# An antibody Fv against a Loigolactobacillus chorismate mutase domain-containing protein

Target sequence: MLEAQRQEINQIDTQLTALFERRLAIAKEIASQKYQQQLPLTDVTREHQVIKQQCAQLKDPQLAPYLTDWYRSTMLLTKQYQAHVIQKLQHHSSIK

Starting Fv: VH: QVQLVQSGAEVKKPGASVKVSCKAFGYFFILFGIHWVRQAPGQGLEWVGWINLESGETNYAQKFQGRVTMTRDTSISTAYMELSRLRSDDTAVYYCARDYSGFGKPSAADYWGQGTMVTVSS VL: DIQMTQSPSSVSASVGDRVTIACRASQSIGGNLNWYQQRPGKAPQLLIYAAALLHSGVPSRFSGSGSGTDFTLTINSLQPEDFATYYCQQSYSGRLTFGGGTKLEIK

Computed backbone of the complex, before any changes:
Amino acid sequence: MLEAQRQEINQIDTQLTALFERRLAIAKEIASQKYQQQLPLTDVTREHQVIKQQCAQLKDPQLAPYLTDWYRSTMLLTKQYQAHVIQKLQHHSSIK
Amino acid sequence: QVQLVQSGAEVKKPGASVKVSCKAFGYFFILFGIHWVRQAPGQGLEWVGWINLESGETNYAQKFQGRVTMTRDTSISTAYMELSRLRSDDTAVYYCARDYSGFGKPSAADYWGQGTMVTVSS
Amino acid sequence: DIQMTQSPSSVSASVGDRVTIACRASQSIGGNLNWYQQRPGKAPQLLIYAAALLHSGVPSRFSGSGSGTDFTLTINSLQPEDFATYYCQQSYSGRLTFGGGTKLEIK
Repeated sequence: MLEAQRQEINQIDTQLTALFERRLAIAKEIASQKYQQQLPLTDVTREHQVIKQQCAQLKDPQLAPYLTDWYRSTMLLTKQYQAHVIQKLQHHSSIK
Repeated sequence: QVQLVQSGAEVKKPGASVKVSCKAFGYFFILFGIHWVRQAPGQGLEWVGWINLESGETNYAQKFQGRVTMTRDTSISTAYMELSRLRSDDTAVYYCARDYSGFGKPSAADYWGQGTMVTVSS
Repeated sequence: DIQMTQSPSSVSASVGDRVTIACRASQSIGGNLNWYQQRPGKAPQLLIYAAALLHSGVPSRFSGSGSGTDFTLTINSLQPEDFATYYCQQSYSGRLTFGGGTKLEIK
């Protein structure tokens, strides 16, 4: 059994879950500001810069393709969530 | 920038009720929940309850169950806490605070109101 | 409800000292523990969430650790602005509870 490795992964996953929730709470706040200012959600230049910056922090550069894919997926799901938030804001505005 | 502004100090007699308001600025009110926390003079923090501002769902601390009601008016971005059958040991500063996650369960509080002093004296 | 016990209730320390504050839950809460700082006459401020994650703008001299029932807040190299009361708070259950607080005083 991989007991020790599974325990460490479980600890890592607990922290990843907390960070995920906070990241999406911030993303919700960003979405509301963009909605208010009528700005688009996507910023391709910013997204490329973030991926480049985070890959540069890797101690093992062989992980860069995996981190790149991880950020691309994360940014996609974040924009999906942000679109959902904007739909909620549009619905509540129409309830005048 | 996020700001929570509470109603002014209240002086009440035992047996009365008090209703404290908390008006939100700088964000969309319904996207986050609100905690209510009190602090008696010289004492620690005591969680009173929480409200989901979109649904109106509430969670109250056991000791306040039956005496506290938390509501909101989304049209004016304002949350309310009403505490009934007041006693002298309800004398405290009452804070509202924004729930940092906003995911439908109470969590940490990231922005706090200035507090409302409620004094209960005979 | 889940009871949160802080120790010590007060501590005297000097600028530059390292201070550790303990918090214990009456049952396992996983990592669902938050720390708040309250300066005299002010509203509380969030320091740490999820046991170990620093809230935005909190200096790196603050750190949190623990899981399950036993948690600590550590302040390395105390600064004058750190003399305050510190509260832990569980957010595991739908009925949140605070610890009794730890007052950090200048020696």

## The site

The site was largely helical. In the starting model, CDR-H1 lay against K28, S32, Y35, Q36, V85, L89 and H92, and CDR-H2 reached K88. CDR-H3 ran along the charged stretch from E21 to E29, while the light chain met A18, L19 and R22.

Binder residues carry H: (heavy) or L: (light), target residues have no prefix, and numbering is sequential along each chain. All structures and outcomes here came from computation, not from laboratory measurement. Each step made one change to the working design, the best variant up to that point.

## Heavy-chain loops along the charged helix

Step 1 was H:S101->K in CDR-H3, where serine only grazed A25 and K28. The predicted effect was neutral, and serine stayed. Lysine lay against E21, formed a salt bridge with it and made a backbone hydrogen bond to K28. The cost of desolvating and ordering a long, charged side chain may have offset these gains.

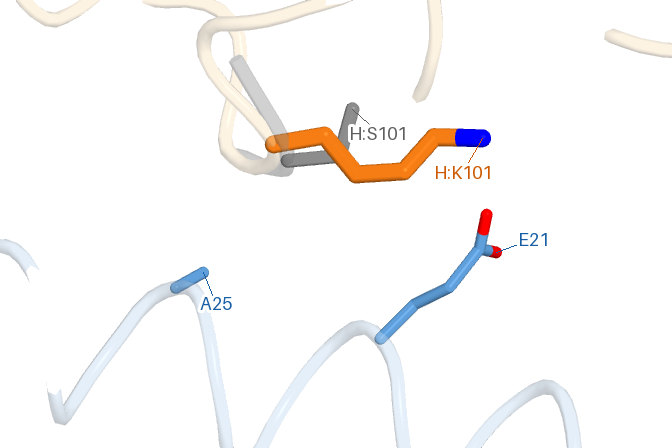
H:S101->K beside E21 and A25, with the old side chain gray, the new one orange and target residues blue. Only one of the repeated predictions is pictured each time, with dashes for its possible hydrogen bonds; some don't hold up in repeat predictions, and the text doesn't count them.

In step 2, H:L31->Y replaced a CDR-H1 leucine that rested on K28, V85 and L89 and made a backbone hydrogen bond to K28. The change was computed to be unfavorable and was dropped. No reliable pose emerged, but a rigid ring with a polar tip may have suited this aliphatic surface poorly.

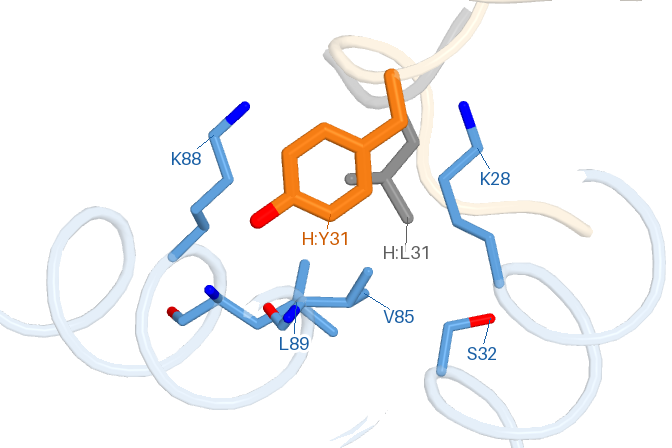
H:L31->Y, laid onto the earlier design's pose, with K28, S32, V85, K88 and L89.

Step 3, H:F103->K, removed a CDR-H3 ring that touched E21, L24 and A25. The predicted effect was negative, so phenylalanine remained. The variant could not be placed with confidence. Nonpolar character possibly mattered more here than a charge complementary to E21.

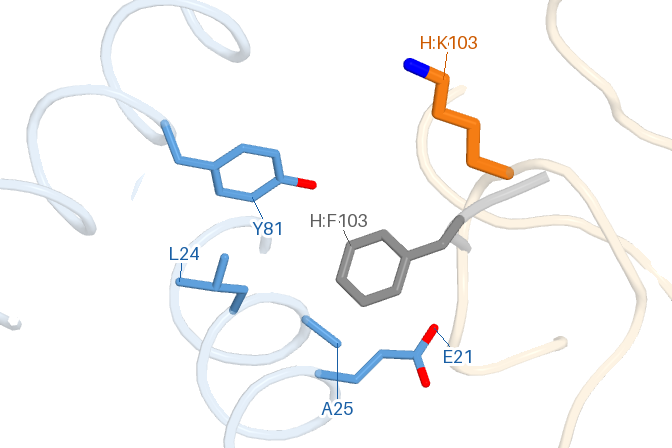
H:F103->K with E21, L24, A25 and Y81.

Step 4 reversed a CDR-H3 charge with H:D110->R, where aspartate had formed a salt bridge with R22. This was computed to be neutral and was not kept. Arginine paired with E29 instead, so one ion pair seems to have stood in for another.

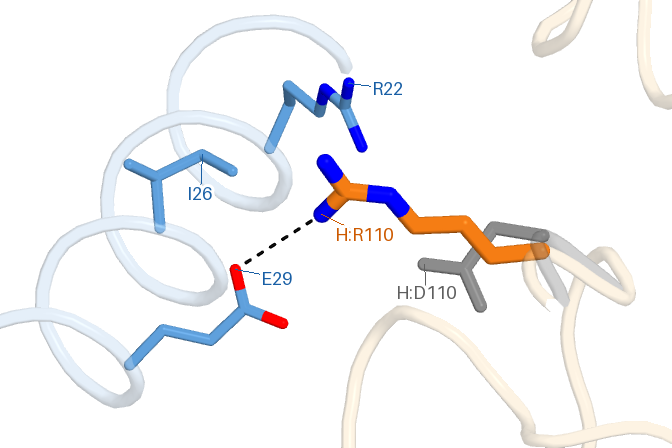
H:D110->R with R22, I26 and E29.

Step 5, H:S101->L, returned to the serine that skimmed A25 and K28. It was computed to be favorable and entered the working design. Leucine packed against E21 and made a backbone hydrogen bond to K28, although H:L31 lost touch with V85. Leucine probably covered the methylene groups of E21 without the desolvation cost of lysine.

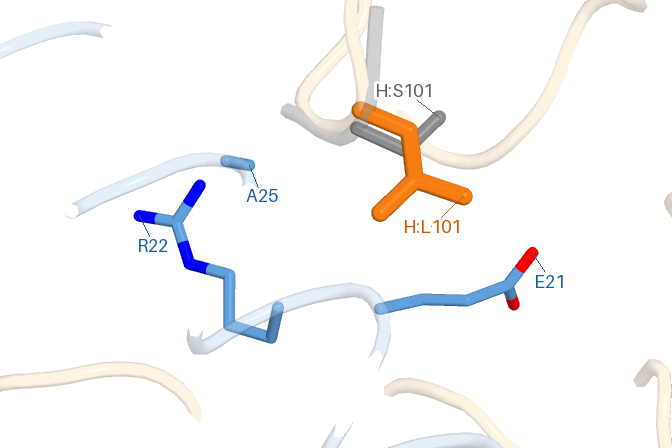
H:S101->L with E21, R22 and A25.

In step 6, H:L101->I exchanged that leucine, with its E21 packing and K28 backbone bond, for its isomer. The prediction was essentially unchanged, and leucine was retained. Isoleucine made the same contacts, suggesting that the position of the branch mattered little.

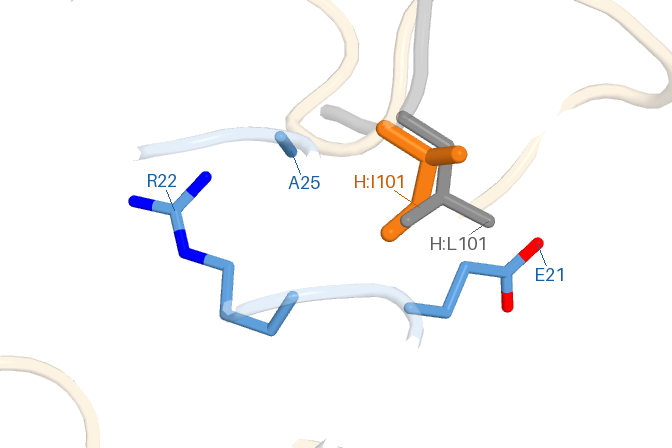
H:L101->I with E21, R22 and A25.

## The CDR-H1 patch and the light-chain edge

Step 7 was H:L31->W, at a leucine that now touched K28 and L89 and kept its backbone bond to K28. The predicted effect was negative, and the change was set aside. Tryptophan reached K28, V85 and L89 and hydrogen-bonded to S32. Elsewhere, H:F28 gained E29 and Q33 and H:F103 gained E21, but packing was lost between H:F28 and L89, H:F32 and K28, and H:E54 and K88. The indole appears to have found room at its neighbors' expense.

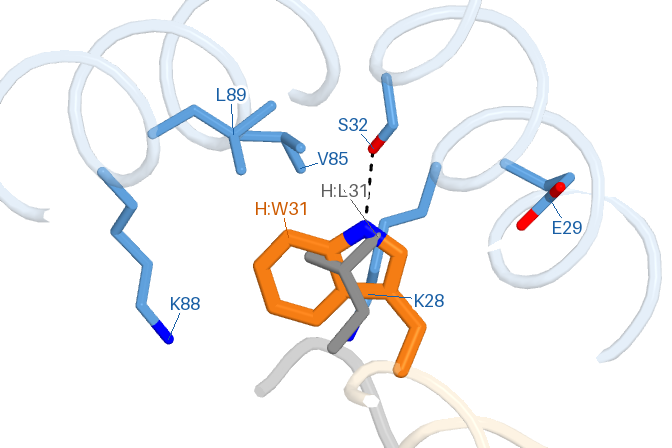
H:L31->W with K28, E29, S32, V85, K88 and L89.

Step 8, H:L31->Q, put an amide in place of the same leucine against K28 and L89. It was computed to be strongly unfavorable and was discarded. There was no dependable pose to inspect. Since glutamine is close to leucine in size, polarity was the likelier problem.

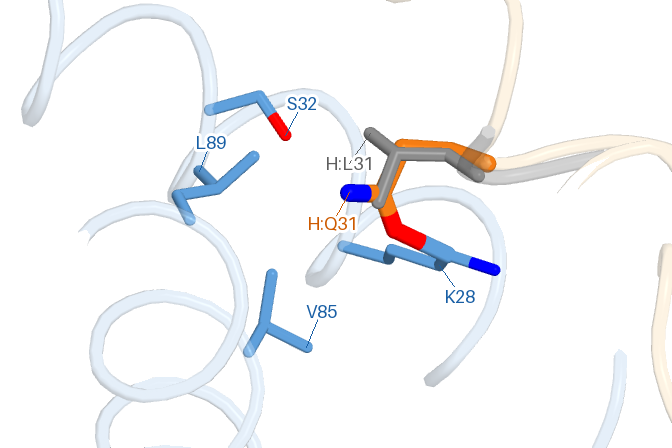
H:L31->Q with K28, S32, V85 and L89.

Step 9 moved to the light-chain framework with L:Y49->F, at a tyrosine that leaned on R22. The predicted effect was neutral, leaving tyrosine in place. Phenylalanine kept the contact, and H:Y100 gained a hydrogen bond to R22. The ring apparently sufficed without its hydroxyl.

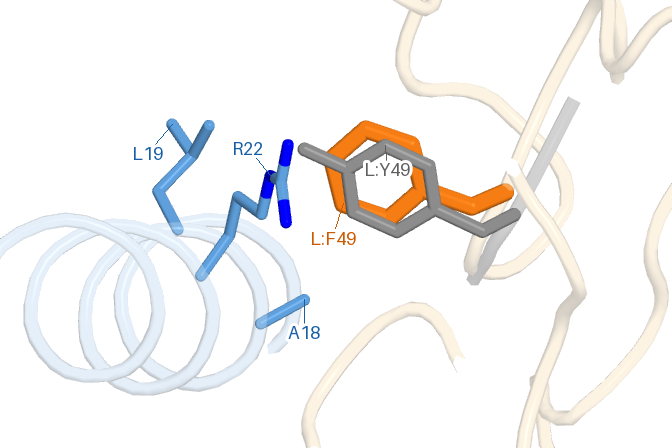
L:Y49->F with A18, L19 and R22.

## Side chains around K28

Step 10 was H:F103->I, at a ring that by then lay against K28. The change was computed to be favorable and was carried forward. Isoleucine only brushed E21, while neighboring H:G102 gained a backbone hydrogen bond to K28. A smaller side chain that, unlike lysine, remained nonpolar may have let the loop settle against the helix.

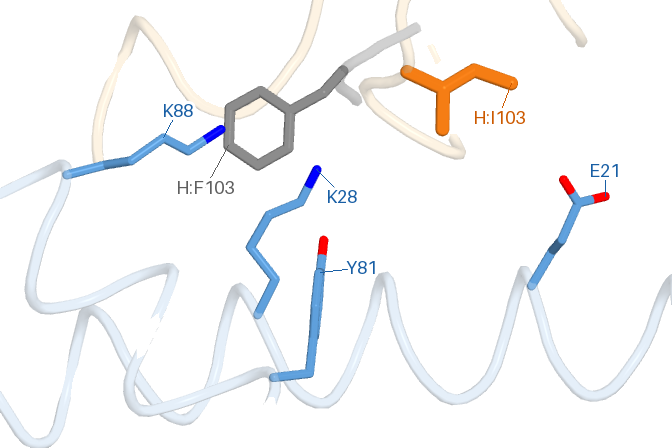
H:F103->I with E21, K28, Y81 and K88.

Step 11 repeated H:L31->W in this new background, where leucine still contacted K28 and L89. The predicted effect was again negative, and leucine stayed. Tryptophan touched K28, V85, K88 and L89 and hydrogen-bonded to S32, but H:F32 left K28 and E29, and the salt bridge from H:R98 to E29 broke. As before, added bulk seemed to displace useful contacts nearby.

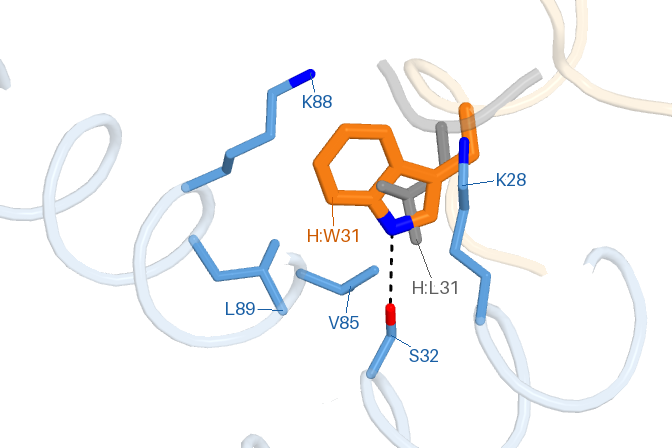
H:L31->W with K28, S32, V85, K88 and L89.

Step 12 likewise revisited H:L31->Y, replacing the leucine on K28 and L89. This time it was computed to be strongly unfavorable, and it was not adopted. The pose was again uncertain, though the result fitted a preference for a compact, nonpolar side chain.

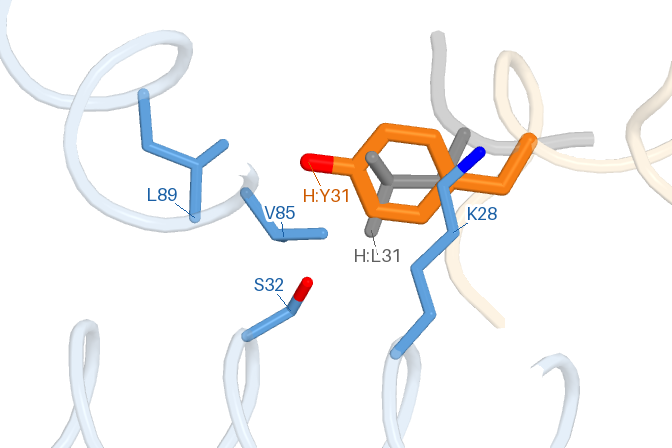
H:L31->Y with K28, S32, V85 and L89.

## CDR-H3 electrostatics and the CDR-H2 loop

In step 13, H:L101->E replaced a leucine that packed against E21 and R22 and made a backbone bond to K28. The predicted effect was strongly negative, so leucine remained. Glutamate still touched E21 and hydrogen-bonded to the R22 backbone, but it brought two negative charges together, and H:G102 lost its bond to K28. Repulsion from E21 would explain why this position accepted lysine but not glutamate.

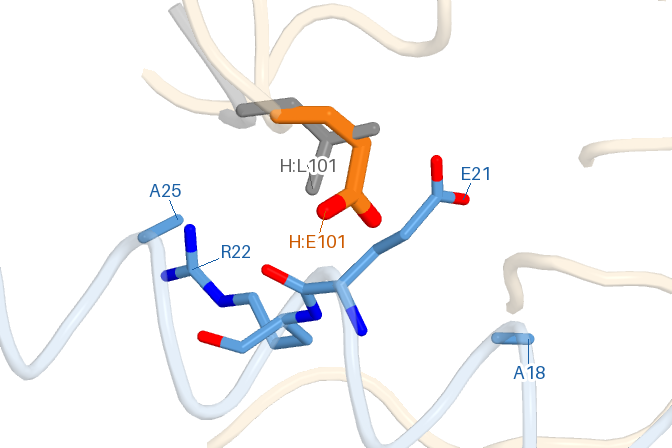
H:L101->E with A18, E21, R22 and A25.

Step 14, H:R98->S, shortened a CDR-H3 arginine that formed a salt bridge with E29 while sitting near the like charge of R22. It was computed to be highly unfavorable and was rejected. The model gave no trustworthy pose, but losing the E29 pairing probably outweighed any relief from repulsion.

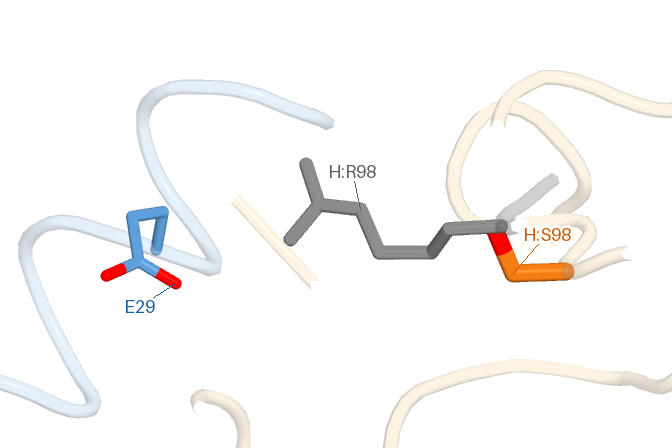
H:R98->S with E29.

Step 15 was H:L53->P, at a CDR-H2 leucine with no consistent target contact. The predicted effect was positive, and proline joined the working design. It made no lasting contact either, yet H:I30 gained K88 and L89, and H:L31 regained V85. H:R98 no longer sat close to R22, while H:G102 lost its bond to K28. Proline restricts the backbone and may have acted indirectly, helping to seat the adjacent CDR-H1.

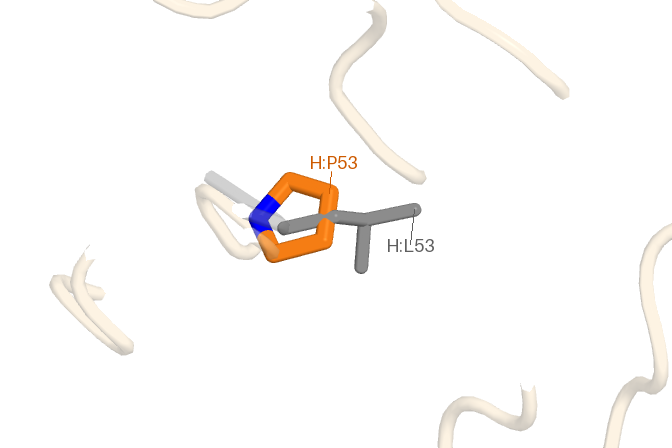
H:L53->P, with no target residue near enough to be drawn.

Step 16, H:G102->D, added a side chain to a glycine in only glancing contact with K28. The change was computed to be strongly unfavorable, and glycine was kept. Aspartate formed a salt bridge with K28, so the contacts did not explain the result. The loop may have needed glycine's small size or backbone freedom.

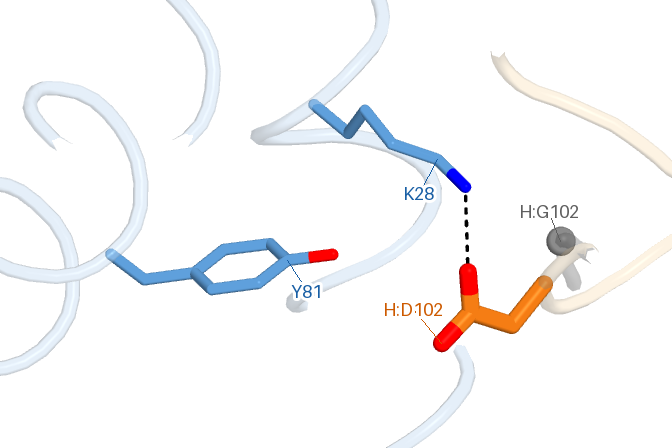
H:G102->D with K28 and Y81.

In step 17, H:R98->G removed the side chain paired with E29. The predicted effect was large and negative, and arginine stayed. As with serine, no convincing pose was found. Both results suggested a need for arginine's salt bridge, though it may also have supported the loop.

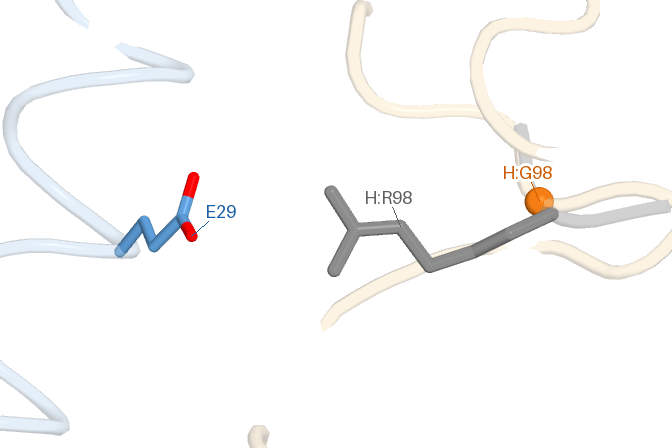
H:R98->G with E29.

## The whole interface

The best design overall combined H:S101->L, H:F103->I and H:L53->P. It was computed to be far more favorable than the start, and its interface was predicted with moderate confidence.

Final Fv: VH: QVQLVQSGAEVKKPGASVKVSCKAFGYFFILFGIHWVRQAPGQGLEWVGWINPESGETNYAQKFQGRVTMTRDTSISTAYMELSRLRSDDTAVYYCARDYLGIGKPSAADYWGQGTMVTVSS VL: DIQMTQSPSSVSASVGDRVTIACRASQSIGGNLNWYQQRPGKAPQLLIYAAALLHSGVPSRFSGSGSGTDFTLTINSLQPEDFATYYCQQSYSGRLTFGGGTKLEIK

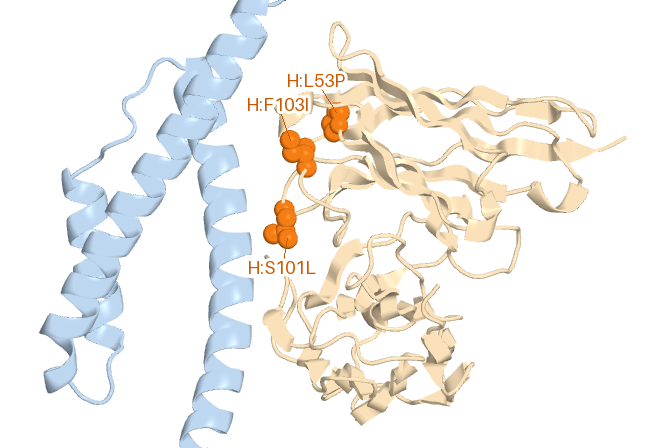
The final complex, with the target pale blue, the binder pale orange and side chains that differ from the start as orange spheres.

The modelled interface rested on H:F28, H:I30, H:L31 and H:F32, which spanned the K28–Q36 and V85–H92 surfaces. H:Y100 and L:Y49 lay against R22, and L:L53 covered A18 and L19. Salt bridges joined H:E54 to K88, H:R98 to E29 and H:D110 to R22.

Among the variants tried, the predictions favored leucine at H:31, arginine at H:98, and leucine or isoleucine at H:101. They also favored proline at H:53, glycine at H:102 and isoleucine at H:103, probably for loop shape more than direct contact. They tolerated arginine at H:110 and phenylalanine at L:49. They argued against bulky aromatic or polar side chains at H:31, acids at H:101 or H:102, lysine at H:103, and any loss of the arginine facing E29.